# Reading a minibinder interface, side chain by side chain

A tryptophan sits on one of the target's helices, with an arginine a turn away: a broad aromatic face next to a positive charge. The target is an Imm61 family immunity protein from an unclassified Demequina, possibly a single domain of it, and the binder is a 69-residue minibinder.

Target sequence: MRDHVLATLAAWAAQVGYTRIVDDGAVLIADEGGEIRFYGRRQDAGWALSKAERAEDETLLMVASDVTNIERYLIQHLGWGVRRRLGLSQIQLPYELDHVADGYRIDVVSDDWADLVDSATGQTVAGFRHVSVPYEAVSFSWYADVEPETLRTWLTDPRGGGRLQRFVGAQ

Starting binder: MEKVRKKLKKKGFDEAEVEEFIELFKGRARKLGMSPAKADAKYFHDAFVMSAKELVEFYEDNKDKYLKN

Computed backbone of the complex, before any changes:
Amino acid sequence: MRDHVLATLAAWAAQVGYTRIVDDGAVLIADEGGEIRFYGRRQDAGWALSKAERAEDETLLMVASDVTNIERYLIQHLGWGVRRRLGLSQIQLPYELDHVADGYRIDVVSDDWADLVDSATGQTVAGFRHVSVPYEAVSFSWYADVEPETLRTWLTDPRGGGRLQRFVGAQ
Amino acid sequence: MEKVRKKLKKKGFDEAEVEEFIELFKGRARKLGMSPAKADAKYFHDAFVMSAKELVEFYEDNKDKYLKN
Repeated sequence: MRDHVLATLAAWAAQVGYTRIVDDGAVLIADEGGEIRFYGRRQDAGWALSKAERAEDETLLMVASDVTNIERYLIQHLGWGVRRRLGLSQIQLPYELDHVADGYRIDVVSDDWADLVDSATGQTVAGFRHVSVPYEAVSFSWYADVEPETLRTWLTDPRGGGRLQRFVGAQ
Repeated sequence: MEKVRKKLKKKGFDEAEVEEFIELFKGRARKLGMSPAKADAKYFHDAFVMSAKELVEFYEDNKDKYLKN
């Protein structure tokens, strides 16, 4: 896959030691040693994000109809490392089911999958894999409507930008 | 914390390293006021989603805060 939208996060990922590697039709990033690899793949109804560590097979993490949501997830996921390198306090997003952001709800589909749903439209924003609790879906609800450029700016602000400001704390 | 131990062992950590992570997670859970059940679920999730490298970085960044009084 050669998807230009996922290519826009290359500079962000480079800050934490990831490089962009184009694989036959898939846009991916990998850390310096190639131990951690992220794959973005086009599917019939949207996009899939998967991850492989060392010699393990890919594990599906997320699907979204809008590839911008894959970008948001990776920006936020790598944001921990970016803040670490900048010496900034970490951001801890809410993750418990009853802390989903206003305007969203969680639809627990199975013991390993949950959908984040926009309450106003009834549309699924993204689906997320989980091991027992849908913590990723809850956390994503807090940045699901933030433009990628704005999210990157917020994640580099010492006090956290916008909605993230209240989640910067002593950890 | 048995699920967390098992996951950390699958990430390649030896017994001593696993117990260091467990003590960190317990210390953090106490400081954050988490019940034992919530701590187990949270740290099992974290051990699932974080790479071994990220776990080491997390430990190094947090050990002084959560392993000391």

Every structure and outcome here is a model's prediction, plausible but untested by experiment. Each round makes three substitutions in the parent sequence, the best design so far, and only a variant that beats it is carried forward. Substitutions always name binder residues, and the residues they touch belong to the target.

## The binder's loop and outer contacts

Round 1 is K38V/S51E/F58V. Binder K38 forms a salt bridge with target E96, S51 rests against I36, and F58 against the tryptophan, W80. Is predicted binding worse or better?

Result: Much worse. The model cannot place the variant reliably. Losing both a charge pair and an aromatic contact may be responsible.

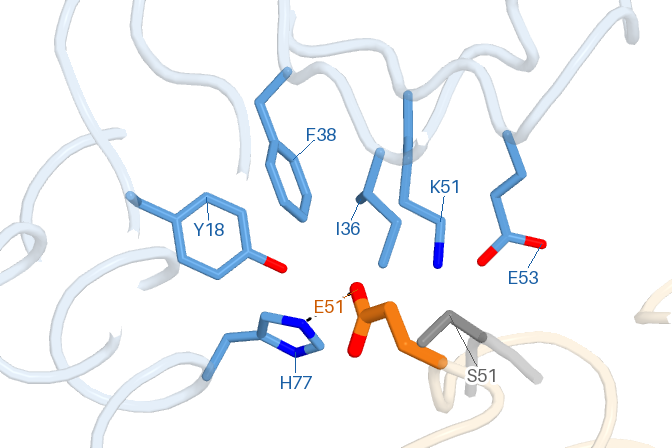
S51E beside target I36, K51 and E53, with the old side chain gray, the new one orange and target residues blue. Each close-up shows one of several predicted models, with close polar atoms joined by dashes; the discussion ignores those that don't recur across predictions.

Round 2 is R28H/F44Y/Y66F. Binder R28 hydrogen-bonds to target Q171, Y66 grazes it, and F44 lies against V131. True or false: variant and parent are predicted to bind about equally?

Result: False; the variant is worse. Y44 keeps the V131 contact, but the shorter H28 hardly reaches Q171, so the lost hydrogen bond may matter.

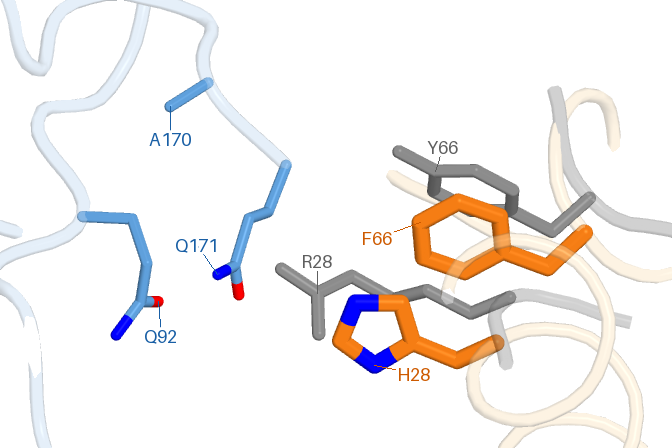
R28H and Y66F near target Q92, A170 and Q171.

## Around the target's tryptophan and arginine

Round 3 is E54R/E57A/N62D. Binder E57 touches target W80 and pairs with R84, E54 skims Y18, H77 and W80, and N62 has no steady partner. Does predicted binding go up, down or stay flat?

Result: Far down, with no dependable pose. Removing two acids and adding an arginine probably suits the positive R84 poorly.

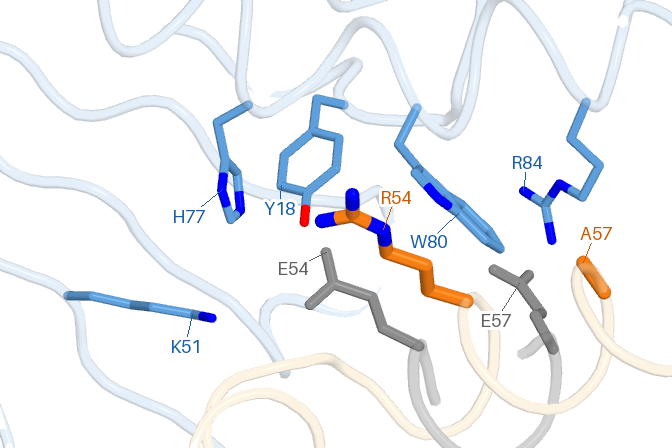
E54R and E57A near target H77, W80 and R84.

Round 4 is F44A/M50F/E57D. Binder F44 contacts target V131, M50 brushes K51 and E53, and E57 engages W80 and R84. Is modelled binding worse or better?

Result: Better, and this becomes the parent sequence. F50 settles against H77, D57 keeps the salt bridge, and A44 largely lets go of V131. On the binder's first helix, K7 reaches V131 while K10 and K11 make backbone hydrogen bonds with R54. The smaller alanine may make room for that helix, though no substitution can be credited alone.

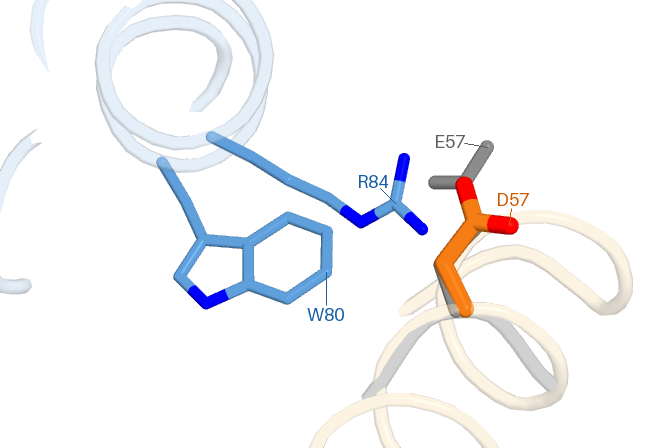
E57D beside target W80 and R84.

## The third helix and its neighbours

Round 5 is K42M/F58Q/Y66R. Binder K42 lies against target Y95 and Y135, F58 meets W80, and Y66 grazes Q171. True or false: predicted binding stays about the same?

Result: False; it is much worse. M42 loses Y135, and the first helix's recent contacts disappear. Q58 still touches W80, but an amide probably covers it less well than a ring.

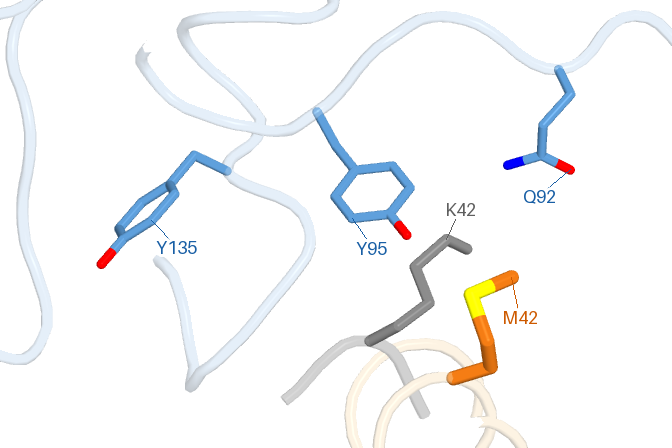
K42M near target Q92, Y95 and Y135.

Round 6 is K42I/A44F/A52H. Binder K42 spans the two target tyrosines, while A44 and A52 only skim V131 and E53. Up, down or flat for computed binding?

Result: Down. H52 gains a backbone hydrogen bond with E53, but I42 loses Y135. F44 regains V131 as K7 loses it, suggesting that the two compete for space.

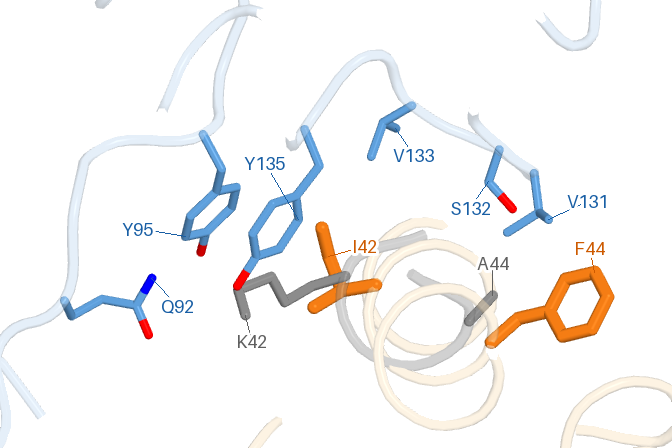
K42I and A44F near target Y95, V131 and Y135.

Round 7 is K3S/K38F/S51Y. Binder K3 hydrogen-bonds to target S132, K38 pairs with E96, and S51 touches I36. Is the binding prediction worse or better?

Result: Much worse, and the placement is uncertain. Phenylalanine cannot replace a salt bridge, and tyrosine may be too large for the serine's spot.

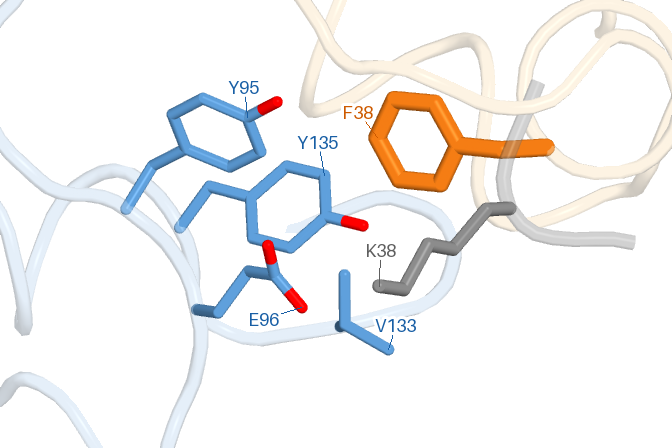
K38F near target Y95 and E96, with the variant laid onto the parent's pose.

## The first helix and the target's strands

Round 8 is K11Q/K42L/F50I. Binder K11 pairs with target E53 and bonds to R54 through the backbone, despite the like charge of target K51 nearby. K42 touches both tyrosines, and F50 meets H77. True or false: expected binding is about equal?

Result: False; it is far worse, without a trustworthy pose. Three working contacts change together, so the cause is unresolved.

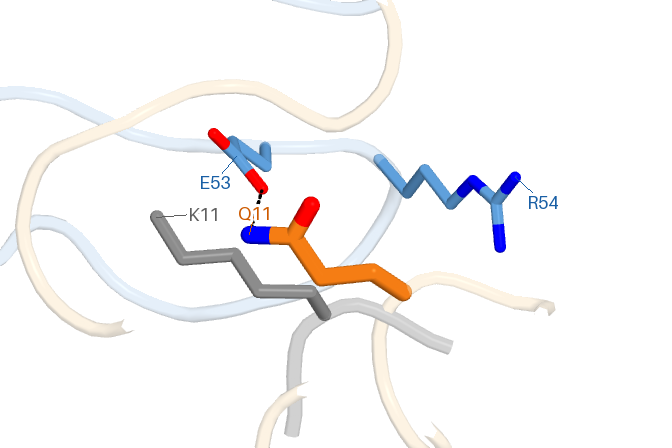
K11Q beside target E53 and R54.

Round 9 is K11A/A41D/Y66L. Binder K11 holds target E53 and R54, A41 skims S132, V133 and Y135, and Y66 grazes Q171. Does predicted binding rise, fall or hold?

Result: It falls sharply. D41 hydrogen-bonds to S132 and touches V133, while K7 leaves V131 and takes over E53. That rearrangement may not make up for the loss of K11.

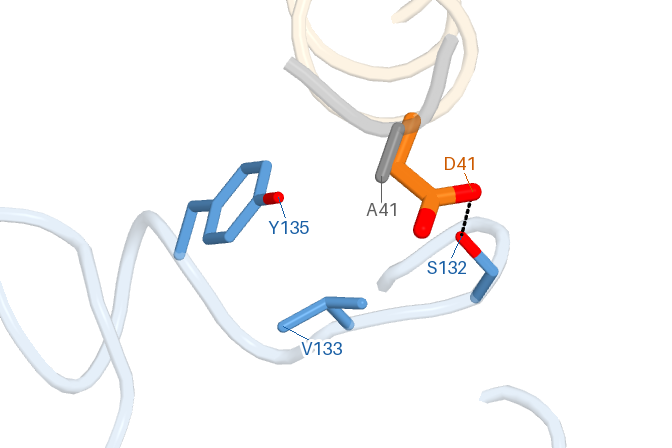
A41D beside target S132, V133 and Y135.

Round 10 is F48W/D57G/K65W. Binder F48 nestles among target T59, L61, R129 and V131, D57 engages W80 and R84, and K65 has no steady contact. Is modelled binding worse or better?

Result: Much worse. W48 keeps the same neighbours and W65 finds none. G57 gives up the salt bridge and may loosen its helix, making it a likely contributor.

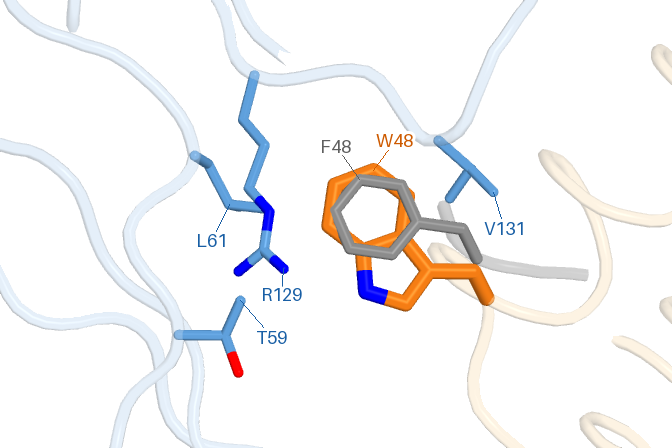
F48W among target T59, L61, R129 and V131.

Round 11 is K7Q/H45N/V49Y. Binder K7 touches target V131, H45 contacts Y135 and hydrogen-bonds to E136, and V49 makes a backbone hydrogen bond with K51. True or false: predicted binding is about unchanged?

Result: False; it is better, and the variant becomes the parent sequence. Y49 keeps the K51 bond, lies against L61, Y73 and E136, and hydrogen-bonds to the backbone of L61 and R129. N45 retains Y135 and bonds to the backbone of V131, which Q7 still touches. Tyrosine plausibly supplies both bulk and a polar tip where valine has little reach, but the three substitutions share the credit.

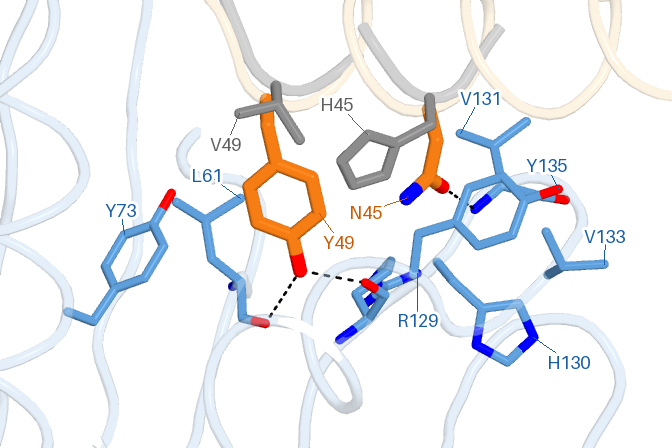
V49Y and H45N among target L61, Y73, R129, V131 and Y135.

Round 12 is K11G/R28P/A41F. Binder K11 holds target E53 and R54, R28 brushes Q92 and Q171, and A41 skims S132, V133 and Y135. Up, down or flat for expected binding?

Result: Far down, with no reliable placement. Glycine and proline can destabilize helices, and phenylalanine may crowd the target.

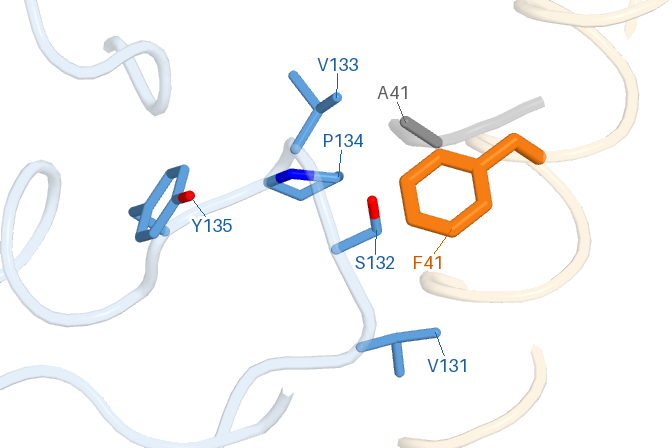
A41F near target S132, V133 and Y135.

## The tryptophan face and the central loop

Round 13 is F50Y/D57R/D61E. Binder F50 contacts target H77 and W80, while D57 and D61 both pair with R84. Is predicted binding worse or better?

Result: Much worse. E61 keeps its salt bridge, but Y50 loses W80, and R57 puts a positive charge beside R84, where repulsion is likely.

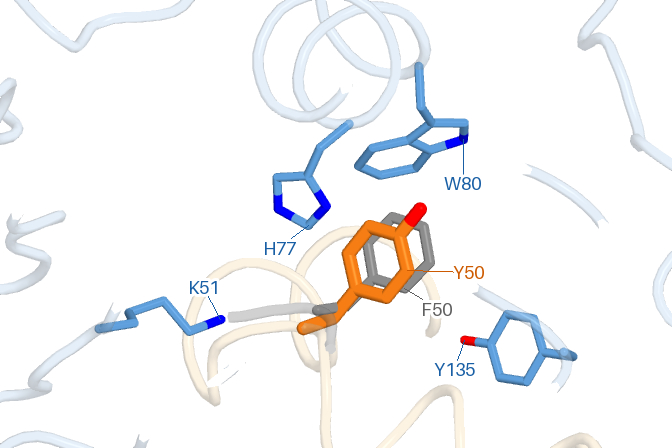
F50Y near target K51, H77 and W80.

Round 14 is K3R/A44K/F58H. Binder K3 and A44 lightly touch target S132 and V131, and F58 rests on W80. True or false: computed binding is about equal?

Result: False; it is far worse. K44 takes up V131 as Q7 loses it, again suggesting competition. H58 stays on W80, but F50 loses that contact and F48 loses L61.

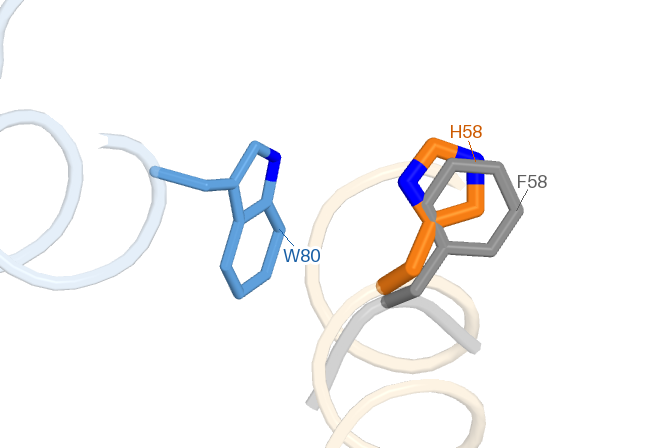
F58H beside target W80.

Round 15 is Y49R/S51L/D61T. Binder Y49 reaches target L61, Y73, R129 and E136, S51 touches I36, and D61 pairs with R84. Does modelled binding rise, fall or hold?

Result: It falls steeply, and the pose is doubtful. Losing the tyrosine's fit and a salt bridge could each hurt, as could enlarging the serine.

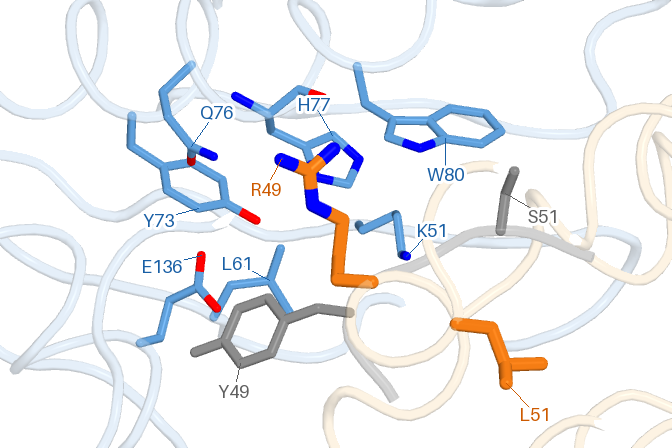
Y49R and S51L near target K51, L61, Y73 and H77, with the variant laid onto the parent's pose.

## Along the third and fourth helices

Round 16 is A41N/Y49D/E54F. Binder A41 skims target S132, V133 and Y135, Y49 sits against L61, Y73 and E136, and E54 hydrogen-bonds to H77 and touches W80. Is the binding prediction worse or better?

Result: Much worse, with no convincing pose. Aspartate is probably too short to replace tyrosine and would bring negative charge near E136, while F54 cannot keep glutamate's hydrogen bond.

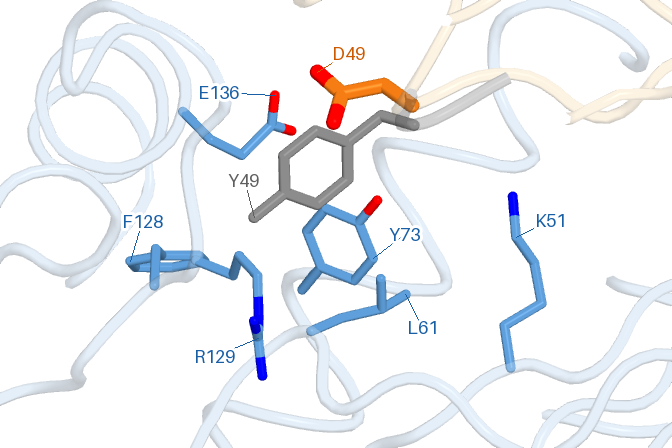
Y49D near target L61, Y73, R129 and E136, with the variant laid onto the parent's pose.

Round 17 is A29G/K42F/D57E. Binder A29 has no steady partner, K42 spans target Y95 and Y135, and D57 engages W80 and R84. True or false: predicted binding is about the same?

Result: False; it is worse. F42 keeps both tyrosines and adds V133, E57 keeps the salt bridge, and G29 stays out of contact. These contacts do not explain the decline.

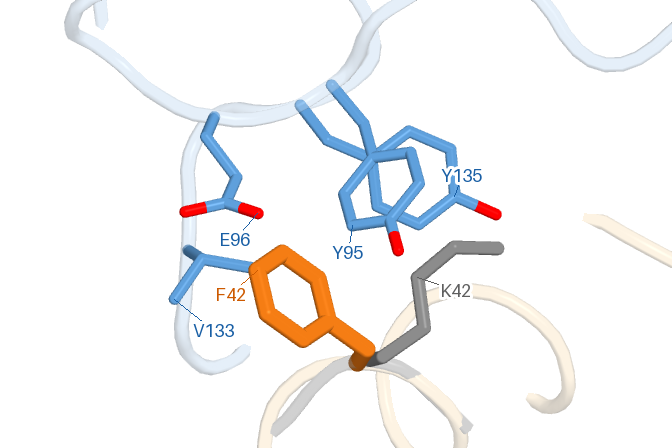
K42F near target Y95, V133 and Y135.

## What this target wants

The best design comes from round 11 and carries K7Q/F44A/H45N/V49Y/M50F/E57D. It is predicted to bind far better than the start, with a confidently modelled interface.

Final binder: MEKVRKQLKKKGFDEAEVEEFIELFKGRARKLGMSPAKADAKYANDAFYFSAKELVDFYEDNKDKYLKN

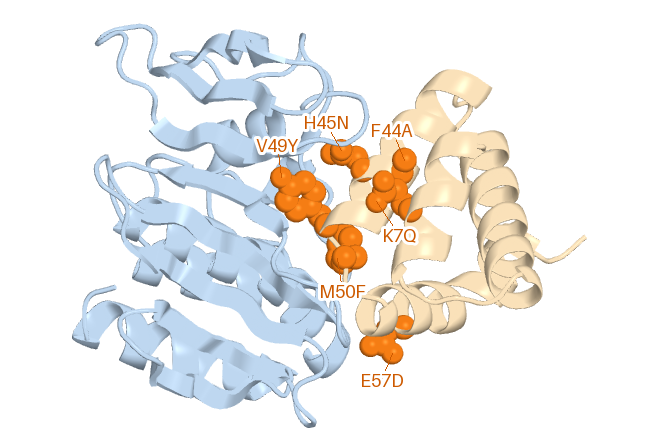
The final complex, with the target pale blue, the binder pale orange and side chains that differ from the start as orange spheres.

Because substitutions always come in threes, each preference is an inference. The predictions favor an aromatic centre on the binder: F48 against target L61 and V131, Y49 reaching Y73 and the target's backbone, F50 on H77 and W80, and F58 on W80. Around it, they favor acids at binder positions 57 and 61 for target R84 and at 54 for H77. Lysines suit binder positions 11 and 38, facing E53 and E96, and 42, across Y95 and Y135. Binder Q7 and N45 provide amides beside target V131.

The predictions also favor keeping binder A41, A44 and S51 small. They argue against a positive charge facing target R84, polar replacements for binder F58, charged replacements for Y49, and glycine or proline in the binder's helices.